# Designing a nanobody against a PemK-like toxin

The target is a PemK-like, MazF-like toxin of a type II toxin-antitoxin system from Halobacteria.

Target sequence: MSDHNFDHERGEVVWYPALFADYDRPFLIVSTDDHPFYRDEYVALSITTTDLEASIRIGEDDWVIGELPKESHVKPWNPAIVKADEILSVAGAVTTDLVDRAVDDLASICGRGPEYER

Starting nanobody, numbered sequentially along the chain: QVQLQESGGGLVQAGGSLRLSCAASGHVSDIQAMGWFRQAPGKEREFVGAINWSSGGTSYADSVKDRFTISRDNAKNTVYLEMNNLKPEDTAVYYCAAWLKGRPGGGRPAFVDYWGQGTQVTVSS

Backbone model:
Amino acid sequence: MSDHNFDHERGEVVWYPALFADYDRPFLIVSTDDHPFYRDEYVALSITTTDLEASIRIGEDDWVIGELPKESHVKPWNPAIVKADEILSVAGAVTTDLVDRAVDDLASICGRGPEYER
Amino acid sequence: QVQLQESGGGLVQAGGSLRLSCAASGHVSDIQAMGWFRQAPGKEREFVGAINWSSGGTSYADSVKDRFTISRDNAKNTVYLEMNNLKPEDTAVYYCAAWLKGRPGGGRPAFVDYWGQGTQVTVSS
Repeated sequence: MSDHNFDHERGEVVWYPALFADYDRPFLIVSTDDHPFYRDEYVALSITTTDLEASIRIGEDDWVIGELPKESHVKPWNPAIVKADEILSVAGAVTTDLVDRAVDDLASICGRGPEYER
Repeated sequence: QVQLQESGGGLVQAGGSLRLSCAASGHVSDIQAMGWFRQAPGKEREFVGAINWSSGGTSYADSVKDRFTISRDNAKNTVYLEMNNLKPEDTAVYYCAAWLKGRPGGGRPAFVDYWGQGTQVTVSS
């Protein structure tokens, strides 16, 4: 029996352990309940405090619930698998518009976004 | 202390629309966000959506995106849920929720600081 009865929603920002570092890292959940392993795994985008080119700043108005302690940026090019039983805590939730922008940027990087005709 | 009172529930035919209201009273200056959850019989209470009180930014569950709209009236301390193109699976008790400033928050029921008493929405086929 799995203890994964918590549903994490698209748009939640979660704290997750770093494999090789002494610090936890935040991730933005972008997957929906269409994920084949929903509740066990999520597709997420990593978050950094470094203002990197192509990153998306999470401004004060982008938070719906909660916050991160430092100004942070979503990295659309850096998807990851987030395992539900390894999530440490929830920092908050961002606007659906921010999530859509980030996913659109990932899709564009993959050659399918709004800027690419197929 | 914050008190939440929902209104606007009822019976509606599939494809129809309904608007829920939730008025907040008490120490409303402490509110960061307000929103909605729903609970169908035999199911867990699930997140529907939320609106940040100061910015008006919104977050929606994927199942209701593009059909439901959350708005607020800061003068009346009221949040609204406008539900369009309703489906039988939208049948549930709808609960108003509030999240306070300076506390951990998320879309799970355990992170909600205050709940309303709920209002029934029934969508007939």

All structures and binding changes here are computed predictions, and none has been checked by experiment.

## Round 1: Ser59Asn and Gly105Gln

The binder's Ser59, in CDR2, rests against target Val64, while Gly105, in CDR3, forms a backbone hydrogen bond with target Gly92. If both were substituted, would binding suffer?

Result: Yes, predicted binding suffers badly, and the starting design remains the current lead. No reliable pose emerges. Glutamine may crowd the close approach of the two backbones, but either substitution could be responsible.

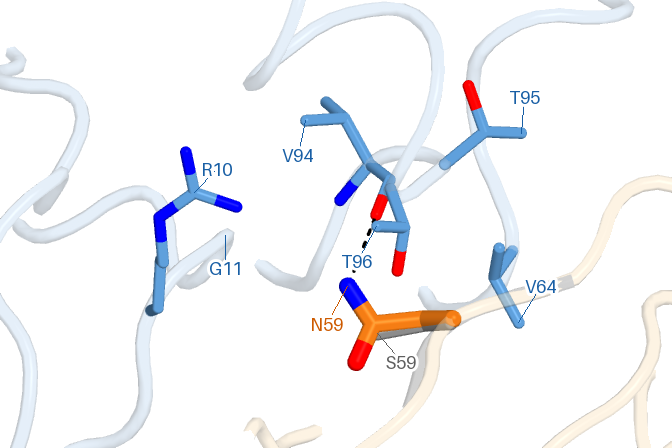
Ser59Asn near target Val64 and Thr96, with the old side chain gray, the new one orange and target residues blue. Dashes in these pictures mark polar contacts in a single prediction; the description keeps to bonds found in a majority of the models.

## Round 2: Ser55Lys and Pro109Ala

Ser55, in CDR2, lies against target Asp61; Pro109, in CDR3, has no lasting contact. Does this variant enhance binding?

Result: Yes, it enhances predicted binding and becomes the current lead. Lys55 forms salt bridges with target Glu60 and Asp61, while Ala109 stays off the target. A positive charge beside this acidic patch is the likely explanation, although the substitutions are not tested separately.

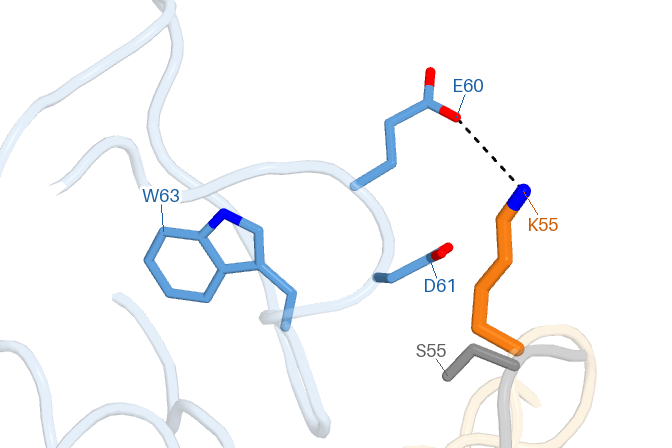
Ser55Lys with target Glu60, Asp61 and Trp63.

## Round 3: Ala33Ser and Asn52Arg

Ala33, in CDR1, grazes target Val64 and Ile65. Asn52, in CDR2, sits against target Val64 and hydrogen-bonds to the backbone of Trp63 and Val64. What happens to binding with both substitutions?

Result: Predicted binding deteriorates, and the pair is dropped. Ser33 bonds to the target's Val64 backbone. Arg52 lies along target Trp63 and Val64, bonds to the Gly66 backbone and pairs with Glu67, but gives up the asparagine's hydrogen bonds. These new contacts may not repay the loss of a short, well-placed amide.

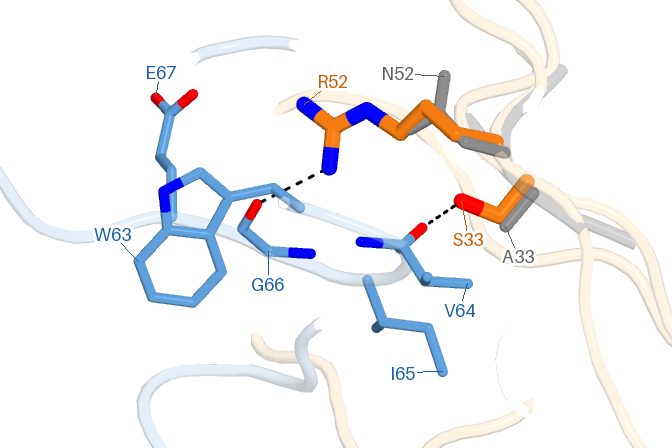
Asn52Arg and Ala33Ser beside target residues Trp63 through Glu67.

## Round 4: Ile51His and Gly105Ser

Ile51, in CDR2, only brushes target Val64. In the current lead, Gly105 lightly touches target Ile65 and Val90 through Gly92. Is this pair an upgrade?

Result: No, it is a steep predicted downgrade and is discarded. The variant has no dependable pose. Position 105 may lack room even for serine, or histidine may disturb the nanobody's core, toward which position 51 usually points.

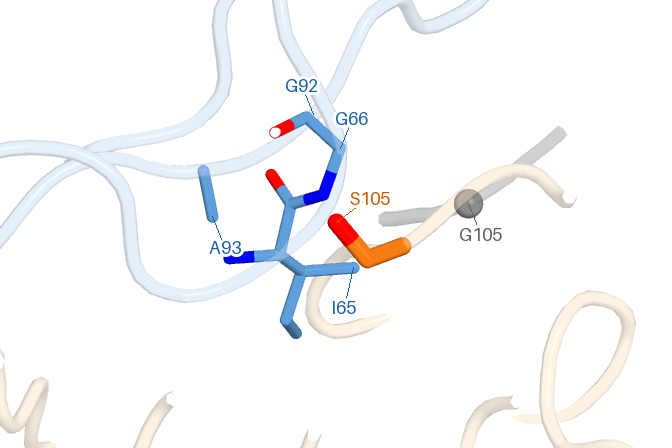
Gly105Ser, laid onto the earlier design's pose, near target Ile65 and Gly92.

## Round 5: Trp99Val

Trp99, in CDR3, presses against target Ile65. Is the valine variant worth pursuing?

Result: No, it is predicted to bind far worse. Val99 still reaches Ile65, but the pose shifts: binder Phe111 also meets Ile65, and Arg108 bonds to the backbone of target Arg10. This lone substitution suggests that tryptophan's broad ring seats the binder in a way that a small hydrophobic group cannot.

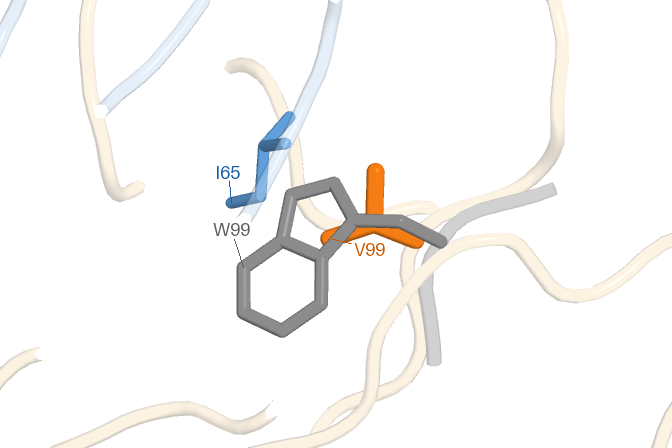
Trp99Val beside target Ile65.

## Round 6: Trp99Phe and Gly105Tyr

Trp99 covers target Ile65, and Gly105 skims Ile65 and the target strand around Ala91. If they became phenylalanine and tyrosine, would binding suffer?

Result: Yes, modelled binding falls sharply, and the current lead stands. No trustworthy pose is found. A smaller ring at 99 may cover Ile65 poorly, and a ring at 105 may clash with the strand; their effects cannot be separated.

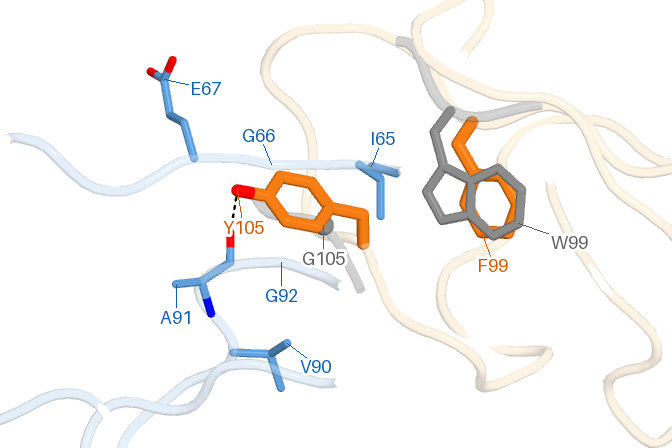
Gly105Tyr and Trp99Phe near target Ile65, Val90, Ala91 and Gly92.

## Round 7: Gln32Leu, Ser54Lys, Gly106Ser and Phe111His

Gln32, in CDR1, contacts target Ile65 and bonds to the Gly66 backbone. Ser54, in CDR2, has no steady partner. In CDR3, Gly106 grazes target Glu12, Ile65, Val90 and Gly92, and Phe111 leans on Val90. Does this variant enhance binding?

Result: No, it greatly reduces predicted binding and is set aside. Leu32 cannot make glutamine's hydrogen bond and, like Ser106, only skims the target. Lys54 finds no partner, and His111 leaves Val90. Binder Ala33 now meets target Ile65, apparently too little to offset the losses.

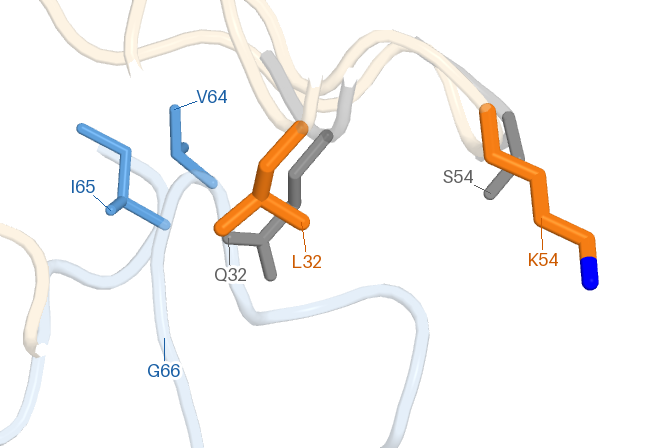
Gln32Leu and Ser54Lys with target Val64, Ile65 and Gly66.

## Round 8: Gly107Leu

Gly107, in CDR3, hydrogen-bonds through its backbone to target Glu12. What happens to binding when it becomes leucine?

Result: Predicted binding improves, making this the current lead. Leu107 nestles against target Val64, Ile65 and Ala93, probably burying nonpolar surface that glycine leaves uncovered. The gain comes despite the loss of the Glu12 bond, Asn52's bond to target Trp63, and the contacts of Ser59 with target Val64 and Phe111 with target Val90.

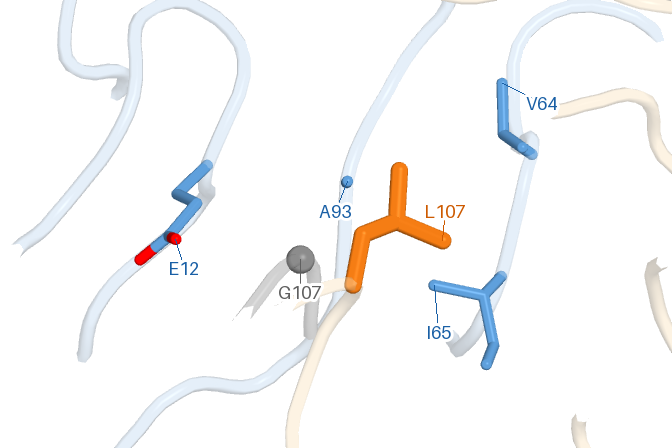
Gly107Leu among target Glu12, Val64, Ile65 and Ala93.

## Round 9: Lys55Leu and Leu107Tyr

Lys55 pairs with target Glu60 and lies against Asp61; Leu107 contacts target Val64, Ile65 and Ala93. Is this variant an upgrade over the current lead?

Result: No, it is a major predicted downgrade, so lysine and leucine stay. The model cannot place the variant with confidence. Leucine at 55 cannot form a salt bridge, and tyrosine may be too large at 107; either could explain the drop.

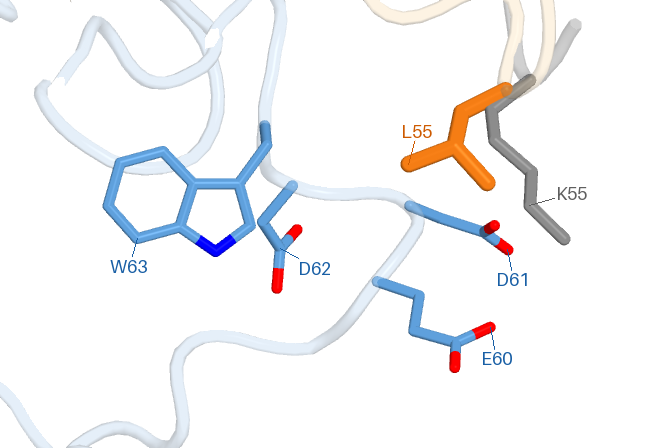
Lys55Leu, laid onto the earlier design's pose, beside target Glu60 and Asp61.

## Round 10: Phe111Leu

In the current lead, Phe111 makes no persistent contact with the target. Is the leucine variant worth pursuing?

Result: Not for binding, which is predicted to stay about level; Phe111 is retained. Leu111 also stays clear of the target, which probably explains the indifference. A salt bridge between binder Glu44 and target Arg39 disappears at no evident cost.

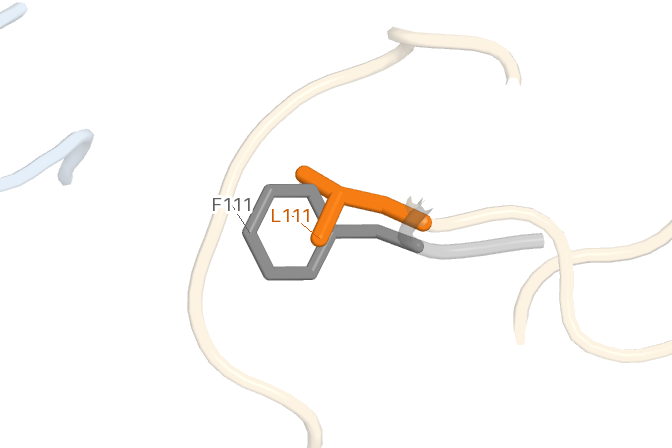
Phe111Leu, with no target residue close enough to be drawn.

## Round 11: Asn52Arg, Lys55Tyr, Gly57Ser and Gly106Pro

Asn52 bonds to the target's Val64 backbone, and Lys55 pairs with target Glu60. Gly57, in CDR2, brushes target Asp61, Val64 and Thr95, while Gly106 brushes Ile65, Val90 and Gly92. If all four changed, would binding suffer?

Result: Yes, computed binding suffers severely, and nothing is carried forward. There is no credible pose to inspect. Removing the amide and the lysine's charge could each hurt, as could restricting two flexible glycines.

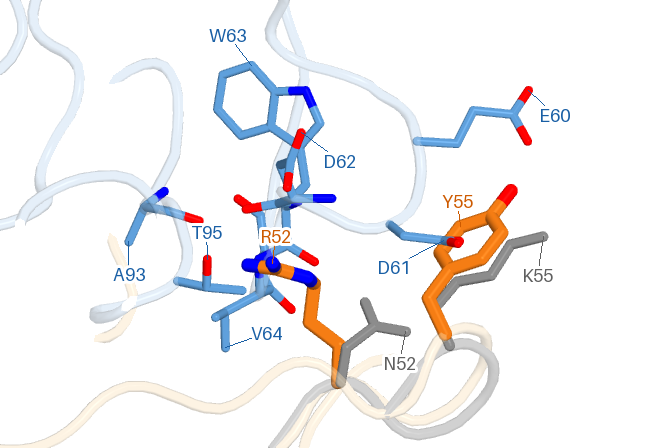
Asn52Arg and Lys55Tyr, laid onto the earlier design's pose, near target Glu60, Asp61, Trp63 and Val64.

## Round 12: Gln32Tyr, Ala50Phe, Gly106Val and Arg108Tyr

Gln32 engages target Ile65 and Gly66, Ala50 in CDR2 grazes target Val64, and Gly106 skims target Ile65, Val90 and Gly92. Arg108, in CDR3, lies against target Asn5, Asp7 and His8 and bonds to the Asn5 backbone. Does this variant enhance binding?

Result: No, predicted binding is much reduced, and the current lead holds. The pose is uncertain. Bulk at 50 and 106 may crowd the interface, but no single substitution can be blamed.

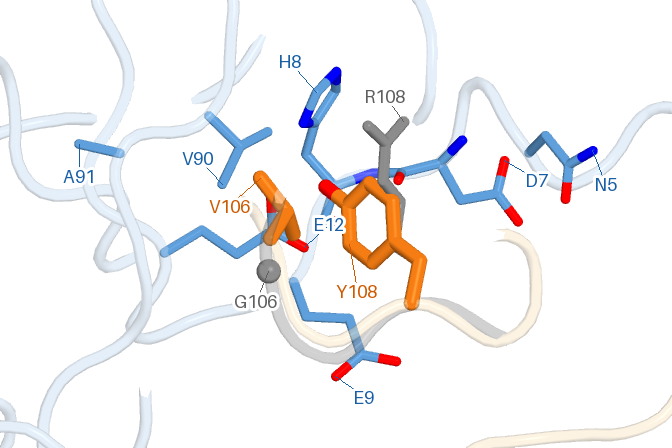
Arg108Tyr and Gly106Val, laid onto the earlier design's pose, near target Asn5, Asp7, His8 and Val90.

## Round 13: Val28Thr, Ala33Ser, Ala109Pro and Phe111Tyr

Ala33 lightly touches target Val64, while Val28 in CDR1, Ala109 and Phe111 have no stable contacts. What happens to binding with these substitutions?

Result: Predicted binding improves, and this becomes the current lead. Ser33 bonds to the target's Val64 backbone and Tyr111 reaches target Val90; Thr28 and the restored Pro109 remain uninvolved. Asn52 regains target Trp63, Ser59 regains target Val64, and Leu107 trades target Val64 and Ile65 for Glu9.

Ser33 and Tyr111 are plausible contributors, though neither is isolated here. Serine's presence in this gain suggests that Arg52 was the liability in round 3.

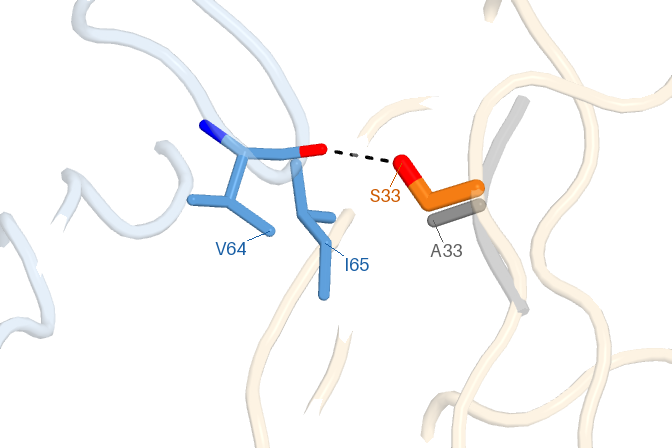
Ala33Ser beside target Val64 and Ile65.

## Round 14: Ser33Ile

Ser33 hydrogen-bonds to the backbone of target Val64. Is isoleucine an upgrade?

Result: No, it is a large predicted downgrade, and serine stays. No convincing pose remains. Isoleucine lacks the hydroxyl and is probably too bulky to sit so near the target's backbone.

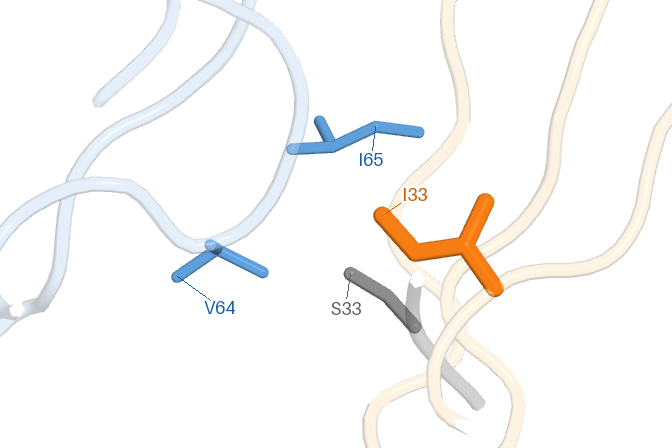
Ser33Ile next to target Val64 and Ile65.

## Round 15: Ser33Val

The current lead still has Ser33 bonded to the target's Val64 backbone. Is the valine variant worth pursuing?

Result: No, it is predicted to bind worse, though less drastically than isoleucine, and is not kept. Val33 contacts target Val64 and Ile65, and Leu107 returns to both, leaving target Glu9. Serine's hydrogen bond is gone, along with those from Gln32 to target Gly66 and Asn52 to target Trp63. Added nonpolar contact apparently cannot replace these bonds.

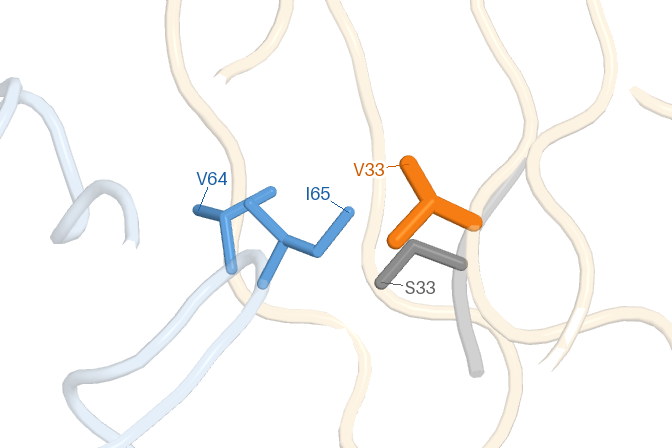
Ser33Val next to target Val64 and Ile65.

## The final design

The best design comes from round 13 and carries Val28Thr, Ala33Ser, Ser55Lys, Gly107Leu and Phe111Tyr. It is predicted to bind far better than the start, with a confidently modelled interface.

Final sequence: QVQLQESGGGLVQAGGSLRLSCAASGHTSDIQSMGWFRQAPGKEREFVGAINWSKGGTSYADSVKDRFTISRDNAKNTVYLEMNNLKPEDTAVYYCAAWLKGRPGGLRPAYVDYWGQGTQVTVSS

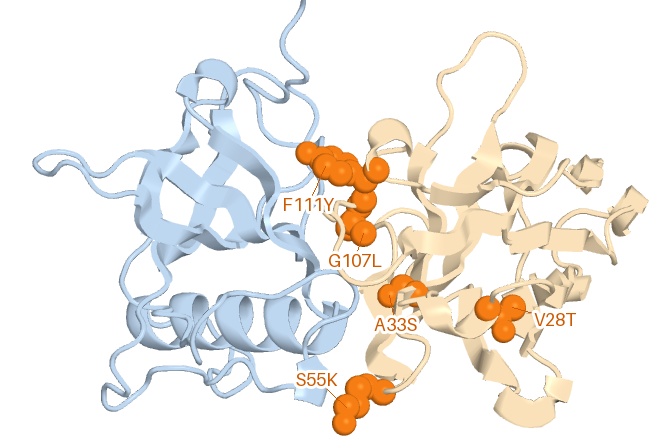
The final complex, with the target pale blue, the binder pale orange and side chains that differ from the start as orange spheres.

## What this target wants from a binder

The predictions favor polar side chains that hydrogen-bond to the target's backbone from Trp63 to Gly66: binder Gln32, Asn52 and a small Ser33. They also favor a large aromatic at 99 against target Ile65, leucine at 107 beside target Ala93, and, less certainly, a positive charge at 55 facing target Glu60 and Asp61.

Binder Thr58 and Tyr60 bond to target Thr96, while Lys65 and Arg108 pair with target Asp100 and Asp7, respectively, though their individual worth is untested. Tyr111 adds contact with target Val90, and position 111 tolerates leucine when it is out of contact.

The predictions most clearly disfavor branched hydrophobic residues at 33 and shrinking Trp99 to valine. Arginine at 52 and replacements for Gly105 or Gly106 also look best avoided, although each appears only alongside other substitutions.